Scientist: A lone proline sits on a loop in a largely helical site on our target, a transcriptional regulator from Bacilli. The binder is a 69-residue minibinder.

Target sequence: MKQKQYAKIIREKRKALGWTQKELAEKIFSTQQAVARWENSVTEPNLESLTALSKALGVPVSHFLDEEMVEAEEDFLTLYRSLSPHDRERTIDYMKLLKKQESERNNFFTY

Starting binder: SASEELEREIEITESELAVAFLAFMRYLRRRRDGSLSPEERRRIERQIDEAFDAMSDAGRRLNELERAQ

Folding the sequences together gives this model.
Amino acid sequence: MKQKQYAKIIREKRKALGWTQKELAEKIFSTQQAVARWENSVTEPNLESLTALSKALGVPVSHFLDEEMVEAEEDFLTLYRSLSPHDRERTIDYMKLLKKQESERNNFFTY
Amino acid sequence: SASEELEREIEITESELAVAFLAFMRYLRRRRDGSLSPEERRRIERQIDEAFDAMSDAGRRLNELERAQ
């Protein structure tokens, strides 16, 4: 039997708050059907849904992820916390450049 | 308490930042796949933009929360 980590955490935290699936769905502007499918490991929540679930349930997004992803999160945050506010901004600026880099290299003339 | 709520909000925001960063990096790697269809490429570009925006917003919010400490 293969229950996904996100499914377990959604169900446990929702029940701890005393909410039905419908009540959780309403708080995150989703449907009861979507919540049921997540809790039964039928579908995986996307980033937007995980963020909304995190805020509604009071749980960091990482708690919905498997152990490997949690370790990667901790490694990233260790580095990020070590940076000054100015260096954090430079890091984000560099990632914006990475976002553009591949499309410019492909050199397609499609405007 | 107010202090405990602030610390929890920081933790949640840090998690948002990290997960958005990891998603961003994963989508960048997928974009380098030479076998993507045009539809898949468009979807990946949207996902990259969304992950970047989430990461940037979380970073900005984290700076604000840390100043409030």
């Amino acid at each position: 039997m293969k229950q996904k980590q996100y499914a377990k955490i959604i169900r446990e935290k929702r029940k701890a708050l005393g909410w039905t699936q419908k009540e959780l769905a309403e708080k995150i502007f989703s449907t009861q059907q979507a919540v049921a499918r997540w809790e039964n490991s039928v579908t995986e929540p996307n980033l937007e849904s995980l963020t909304a679930l995190s805020k509604a349930l009071g749980v960091p997004v990482s708690h919905f992820l498997d152990e490997e992803m949690v370790e990667a999160e901790e490694d990233f945050l260790t580095l990020y916390r070590s940076l000054s506010p100015h260096d954090r901004e430079r890091t984000i600026d560099y990632m914006k450049l990475l976002k553009k880099q591949e499309s410019e290299r492909n050199n397609f003339f499609t405007y | 308490s107010a202090s405990e709520e602030l610390e929890r909000e920081i933790e949640i925001t840090e998690s948002e930042l990290a997960v958005a960063f990891l998603a961003f990096m994963r989508y960048l790697r997928r974009r380098r796949d030479g076998s993507l269809s045009p539809e898949e490429r468009r979807r990946i570009e949207r996902q990259i933009d969304e992950a970047f925006d989430a990461m940037s917003d979380a970073g900005r919010r984290l700076n604000e929360l840390e100043r409030a400490q």

How do they meet?

Colleague: That proline is the target's Pro60. The binder's first helix runs past it and across target Phe76 toward Leu98, while its second helix lies along target Arg88 to Lys99. The structures, and every verdict on whether binding rises, falls or holds, are computed rather than measured. Each trial mutates the incumbent, the best design so far, and is compared with it.

Scientist: True or false: with Glu16Ile, the binder no longer binds as well as the starting design.

Colleague: False; it is predicted to bind better, and the mutation is kept. On the first helix, glutamate rests against target Thr51, whereas isoleucine also reaches Lys55. A branched hydrocarbon probably suits the threonine's methyl group and the lysine's carbon chain.

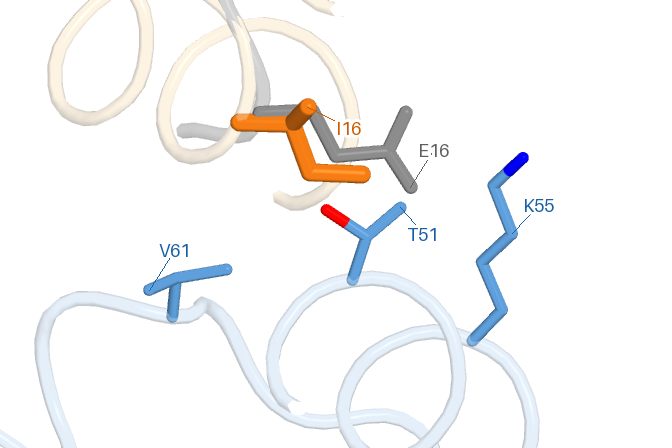
Glu16Ile, with the old side chain in gray, the new one in orange, and target Thr51, Lys55 and Val61 in blue. These views use one predicted model apiece and draw its polar contacts as dashes; a bond that most other predictions lack is treated as absent in the text.

Scientist: Does Asp49Glu weaken or strengthen binding?

Colleague: Neither; predicted binding is steady, so Asp49 stays. Both acids form a salt bridge from the second helix to target Lys99. The longer glutamate also leans on that lysine, to no evident benefit.

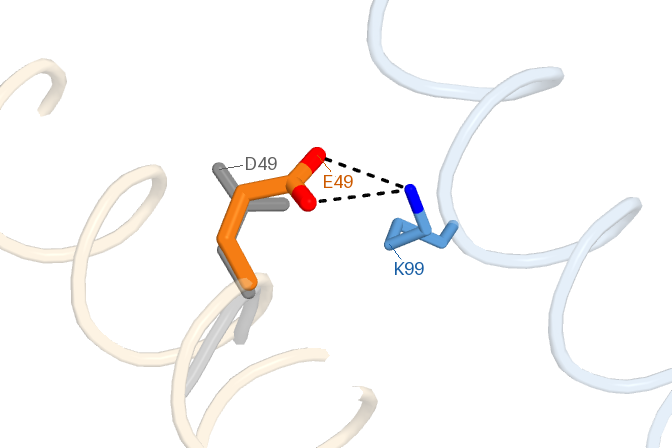
Asp49Glu beside target Lys99.

Scientist: Tighter or looser binding after Met55Ser?

Colleague: Far looser in the model. Methionine on the second helix nestles against target Ile92 and Met95, but serine only grazes Ile92. The binder shifts, gaining some contacts while its Glu11, Ile12 and Glu14 lose others. The long nonpolar side chain seems to help seat the whole binder.

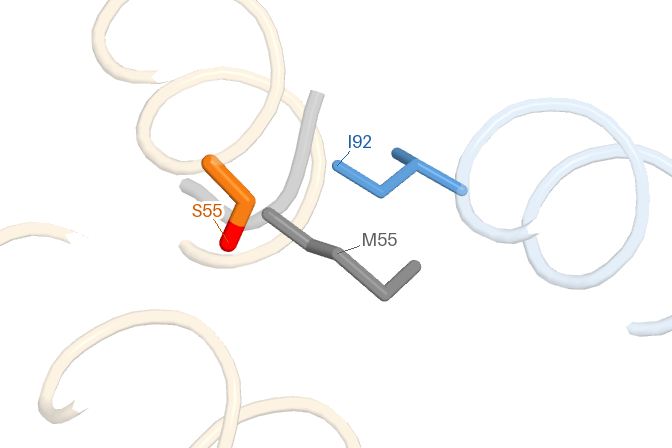
Met55Ser near target Ile92, with the old binder laid onto the new pose.

Scientist: True or false: with Ala18Met, the binder falls short of the incumbent.

Colleague: True, it is expected to bind much less well. Alanine on the first helix fits against target Glu73, Phe76 and Leu77. Methionine trades Leu77 for Met69, and binder Leu22 loses target Ala72. I infer that this spot has little room for a larger side chain.

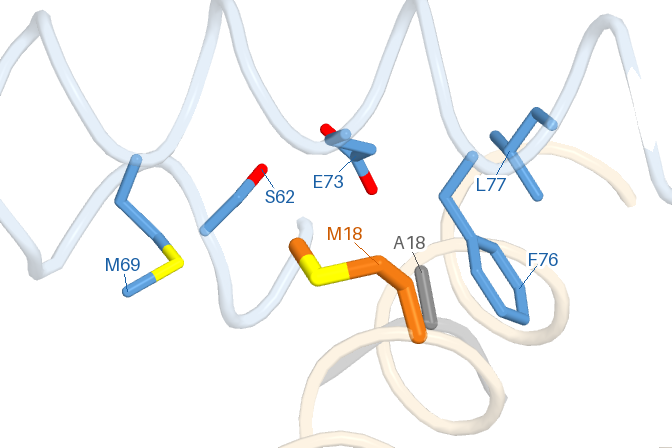
Ala18Met among target Ser62, Met69, Glu73, Phe76 and Leu77.

Scientist: Does Ser15Ala weaken or strengthen binding?

Colleague: It sharply weakens predicted binding. This first-helix serine sits against target Pro60 and hydrogen-bonds to Glu73 and the backbone of Val61 and Ser62. Alanine merely touches Val61, and binder Glu11, Ile12 and Ile16 each lose a contact. Only a hydroxyl is removed, which suggests that its bonds pin this stretch of helix to the target's loop.

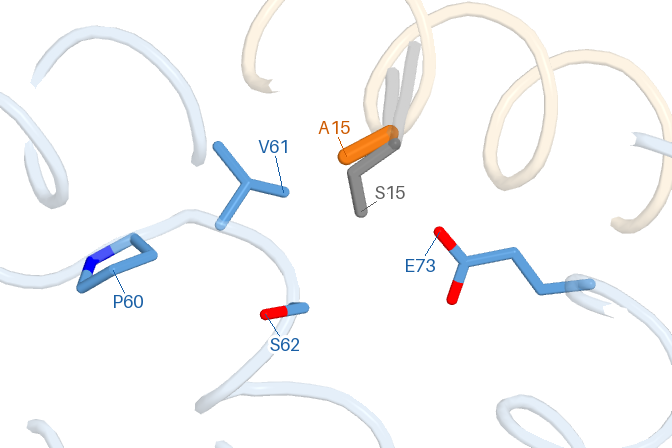
Ser15Ala with target Pro60, Val61, Ser62 and Glu73.

Scientist: Tighter or looser after Gly59His?

Colleague: Tighter, by prediction, so His59 joins Ile16 in the incumbent. Glycine on the second helix hardly reaches target Tyr80. Histidine hydrogen-bonds to Tyr80 and Glu89 and lies against Arg88, Glu89 and Ile92. Its polar ring plausibly fills a gap while satisfying the polar groups around it. Replacing glycine may also steady the helix.

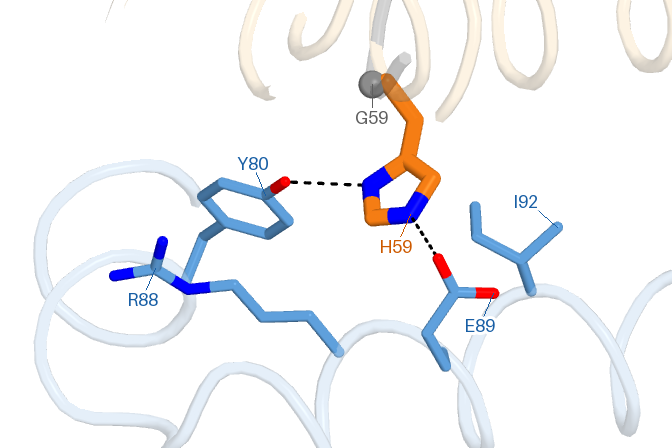
Gly59His among target Tyr80, Arg88, Glu89 and Ile92.

Scientist: True or false: Phe24Leu leaves the binder holding the target less well.

Colleague: False; it is modelled to bind just as well, and Phe24 stays. On the first helix, phenylalanine meets target Met95 and Lys99. Leucine keeps only Met95, which binder Met25 now touches too. A smaller hydrophobic group appears sufficient here.

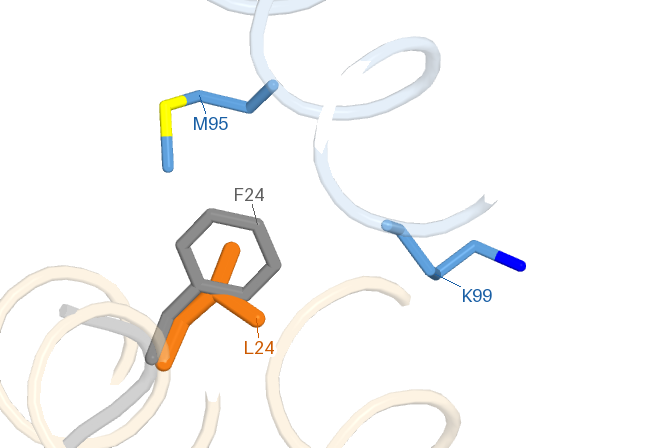
Phe24Leu beside target Met95 and Lys99.

Scientist: Does Glu66Val weaken or strengthen binding?

Colleague: Neither, in the predictions, and the incumbent stands. Glutamate near the end of the second helix forms a salt bridge with target Arg88, while valine makes no lasting contact. That bridge apparently contributes little, as is common when water competes for the charges.

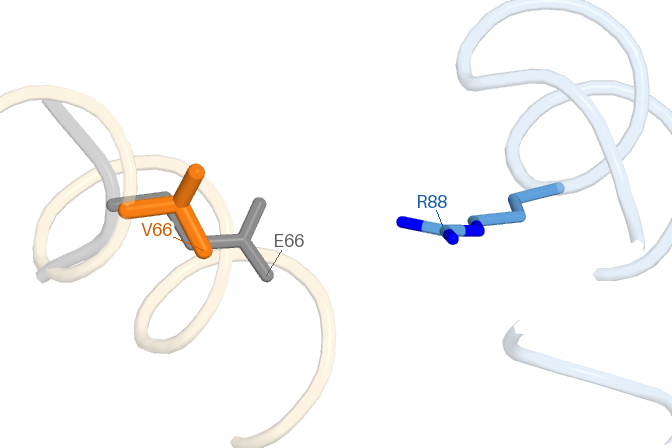
Glu66Val near target Arg88.

Scientist: Tighter or looser after Ser15Glu?

Colleague: Much looser, as computed. Glutamate keeps the hydrogen bond to the backbone of target Val61, but loses those to Ser62 and Glu73 and brings its negative charge close to Glu73. Neighboring binder residues lose contacts too. Both extra length and repulsion probably hurt.

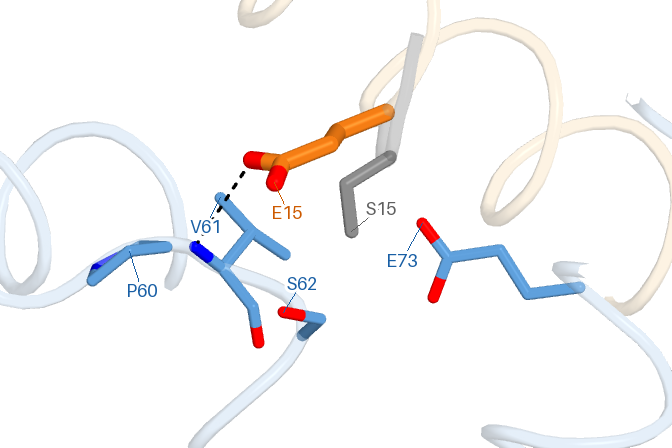
Ser15Glu with target Pro60, Val61, Ser62 and Glu73.

Scientist: True or false: with Arg8Gln, the binder no longer matches the incumbent.

Colleague: False; predicted binding is about equal, so Arg8 remains. Early in the first helix, either residue hydrogen-bonds to the backbone of target Gly58, so the positive charge seems dispensable.

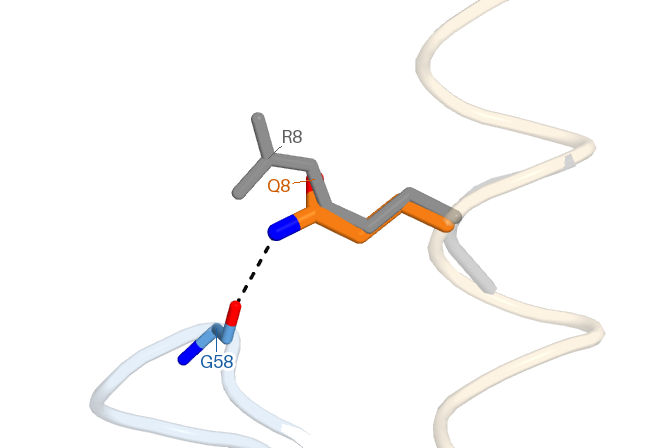
Arg8Gln beside target Gly58.

Scientist: Does Glu14Trp weaken or strengthen binding?

Colleague: Neither; it is expected to hold steady, and Glu14 stays. This first-helix glutamate touches target Leu77 and forms a salt bridge with Arg81. Tryptophan instead spreads over Leu77, Tyr80 and Arg81. The broader contact may offset the lost charge pair.

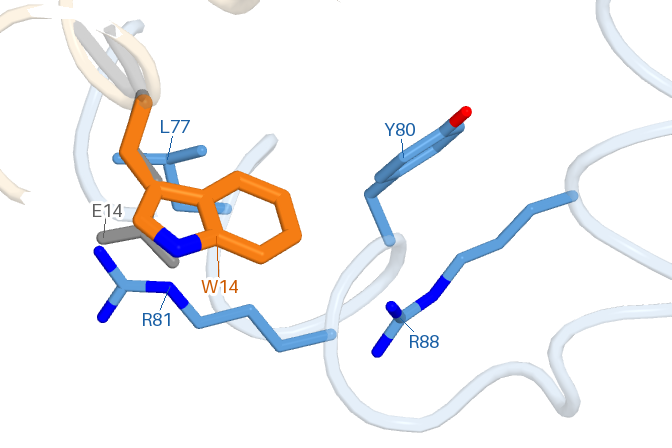
Glu14Trp with target Leu77, Tyr80, Arg81 and Arg88.

Scientist: Tighter or looser after Ser15Lys + Phe24Trp + Leu28Trp?

Colleague: Predicted to be far looser. In the incumbent, Ser15 bonds to the target's loop, Phe24 meets target Met95 and Lys99, and Leu28 meets target Leu98. With all three first-helix residues enlarged, the binder cannot be placed reliably, so there are no new contacts to interpret. Losing serine is a reasonable suspect, but the tryptophans may contribute.

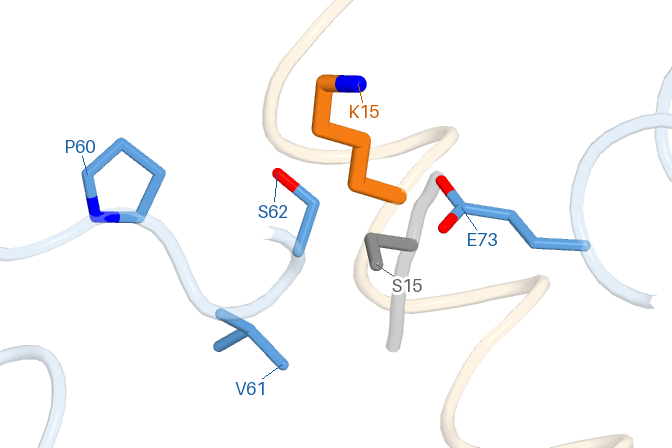
Ser15Lys with target Pro60, Val61, Ser62 and Glu73.

Scientist: True or false: Asn63Gln costs the binder some of its grip.

Colleague: False; the computed grip is much the same, and Asn63 stays. Either amide on the second helix only brushes target Glu89, so the added length finds no new partner.

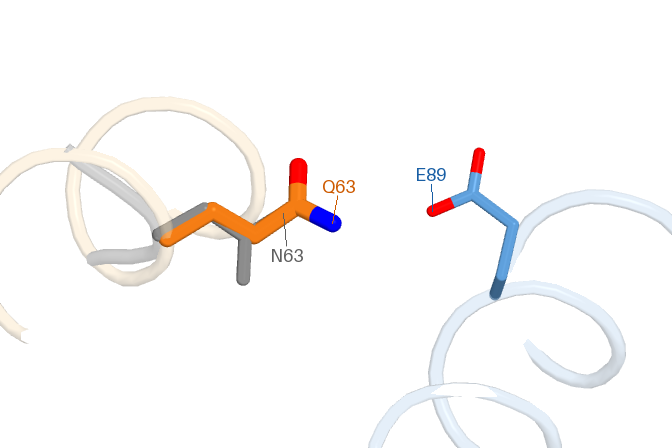
Asn63Gln near target Glu89.

Scientist: Does Ala51Ser weaken or strengthen binding?

Colleague: Neither, according to the model, so the incumbent is unchanged. Alanine and serine alike scarcely reach target Leu47 from the second helix. Binder Ile12 picks up target Val59, without apparent effect.

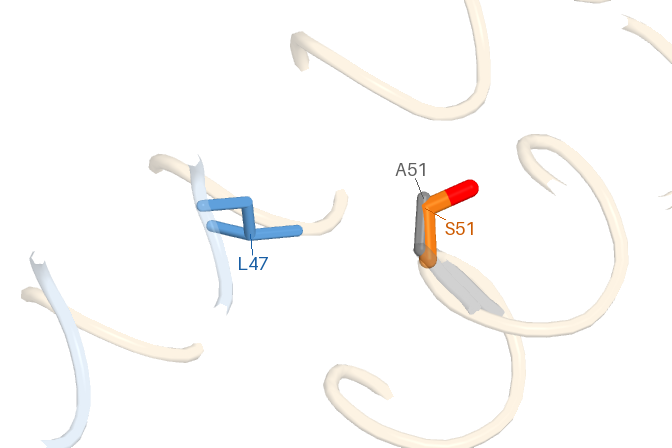
Ala51Ser near target Leu47.

Scientist: Tighter or looser after Val19Tyr + Phe52Tyr + Ala54Thr?

Colleague: Tighter in the predictions, and all three are carried forward. On the first helix, Val19 touches only target Val61, whereas tyrosine spans Leu47, Leu50, Val61, Leu65 and Met69. On the second, Tyr52 keeps phenylalanine's contacts with target Ile92, Met95, Lys96 and Lys99, and Thr54 settles against target Leu47, which alanine only skims. An aromatic ring covering the hydrophobic patch at position 19 is an attractive explanation, but no mutation here is tried alone.

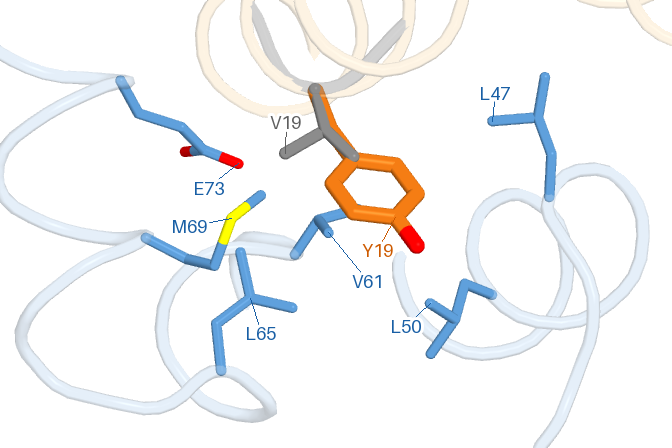
Val19Tyr among target Leu47, Leu50, Val61, Leu65, Met69 and Glu73.

Scientist: True or false: with Ser15Leu, the binder no longer binds as well as the incumbent.

Colleague: True, and the predicted loss is large. Leucine still touches target Pro60 but cannot make serine's hydrogen bonds, and binder Glu11 and Ile12 lose their hold on that proline. Hydrophobic bulk seems no substitute for a small hydroxyl.

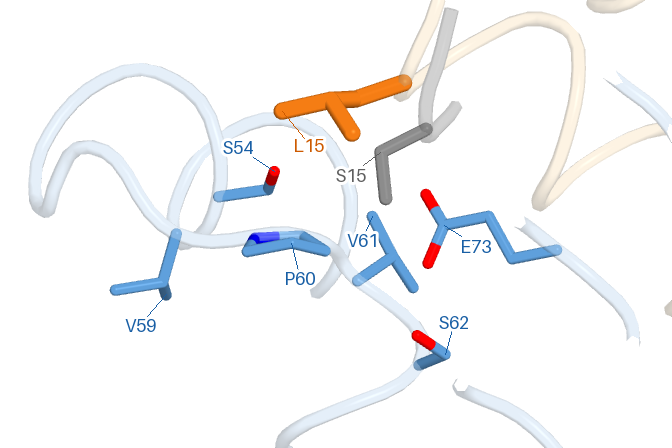
Ser15Leu with target Ser54, Val59, Pro60, Val61, Ser62 and Glu73.

Scientist: Does Glu11Arg + Ile44Val + Glu45Gln weaken or strengthen binding?

Colleague: Neither; modelled binding is level, and none is kept. On the first helix, Arg11 has less contact with target Pro60 than glutamate does. On the second, position 44 has no stable target contact either way. Gln45 stays against target Gln101 but moves its hydrogen bond from there to the backbone of Lys99. These changes may be minor, or may cancel.

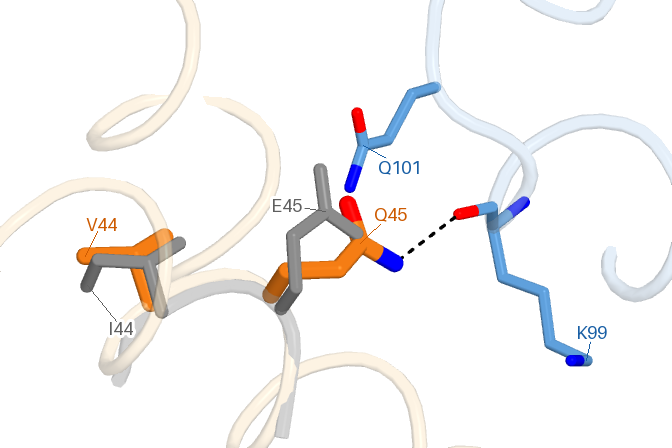
Glu45Gln and Ile44Val with target Lys99 and Gln101.

Scientist: Tighter or looser after Ser15Gln + Met55Leu + Leu62Phe?

Colleague: Far looser, by computation. Gln15 makes only glancing contacts in place of serine's hydrogen bonds, and binder Glu11 and Ile12 again lose target Pro60. On the second helix, Leu55 retains target Ile92 and Met95, and Phe62 rests on target Tyr80, which leucine hardly reaches. The pattern resembles the single Ser15 mutations, though this trial cannot apportion the loss.

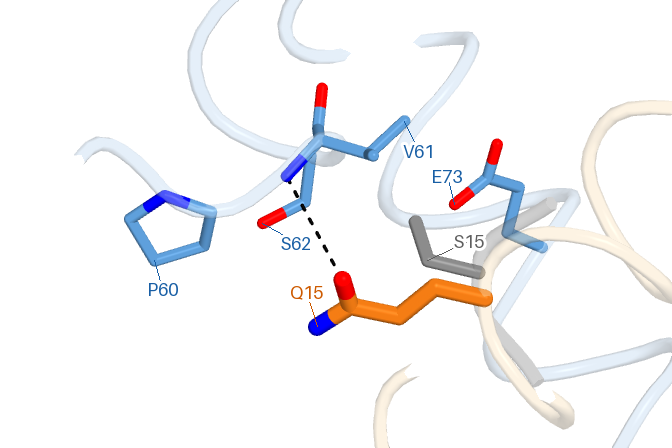
Ser15Gln with target Pro60, Val61, Ser62 and Glu73.

Scientist: True or false: with Ile16Gln + Ala20Tyr + Glu50Phe, the binder falls behind the incumbent.

Colleague: True, it is predicted to bind less well. Gln16 loosens isoleucine's contacts with target Thr51 and Lys55. Nearby, where Ala20 only grazes target Leu47, tyrosine lies against it and hydrogen-bonds to its backbone and to Thr51. On the second helix, Phe50 keeps target Leu47 and replaces a like-charge pairing with Glu48 by simple contact. However, binder Ser15 loses its bond to target Glu73, and binder Tyr19 loses target Met69. The new contacts may come at the expense of more useful ones, though no single mutation can be blamed.

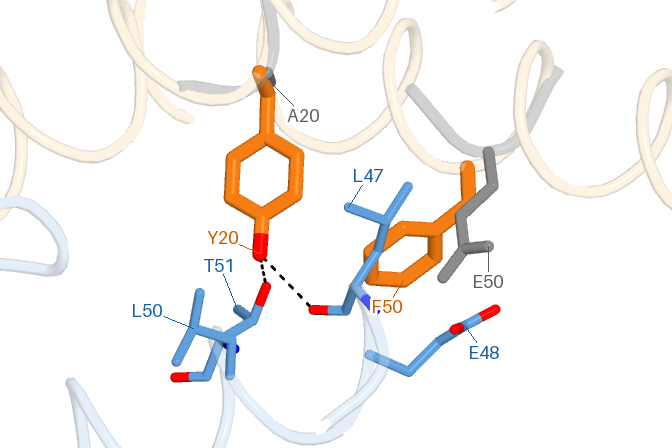
Glu50Phe and Ala20Tyr with target Leu47, Glu48, Leu50 and Thr51.

Scientist: Which design comes out best overall?

Colleague: The one carrying Glu16Ile + Val19Tyr + Phe52Tyr + Ala54Thr + Gly59His. It is predicted to bind far better than the start, and its interface is modelled with confidence.

Final sequence: SASEELEREIEITESILAYAFLAFMRYLRRRRDGSLSPEERRRIERQIDEAYDTMSDAHRRLNELERAQ

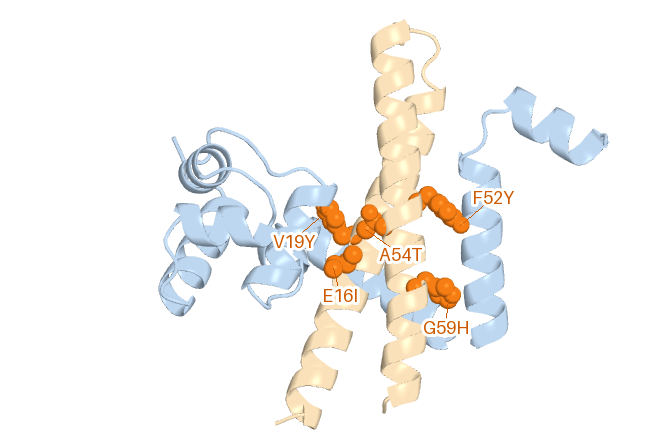
The whole final complex, with the target in pale blue, the binder in pale orange, and side chains that differ from the start as orange spheres.

Scientist: So what does this target want from a binder?

Colleague: On the binder's first helix, the predictions favor serine at 15, bonding to target Glu73 and the loop backbone beside Pro60, and a small alanine at 18. They prefer isoleucine to glutamate at 16, against target Thr51 and Lys55. On the second helix, they favor a long nonpolar residue such as methionine at 55, against target Ile92 and Met95, and histidine at 59, linking target Tyr80 and Glu89. Tyrosine at 19, over the target's hydrophobic patch, is favored as a set with binder Tyr52 and Thr54.

Binder positions 8, 14, 24, 49, 51, 63 and 66 each tolerate the substitution tried, even where a salt bridge disappears. The predictions argue against enlarging Ala18, making Met55 small and polar, or adding contacts that disturb existing ones. Most consistently, they argue against replacing Ser15, where both small size and a hydroxyl appear to matter.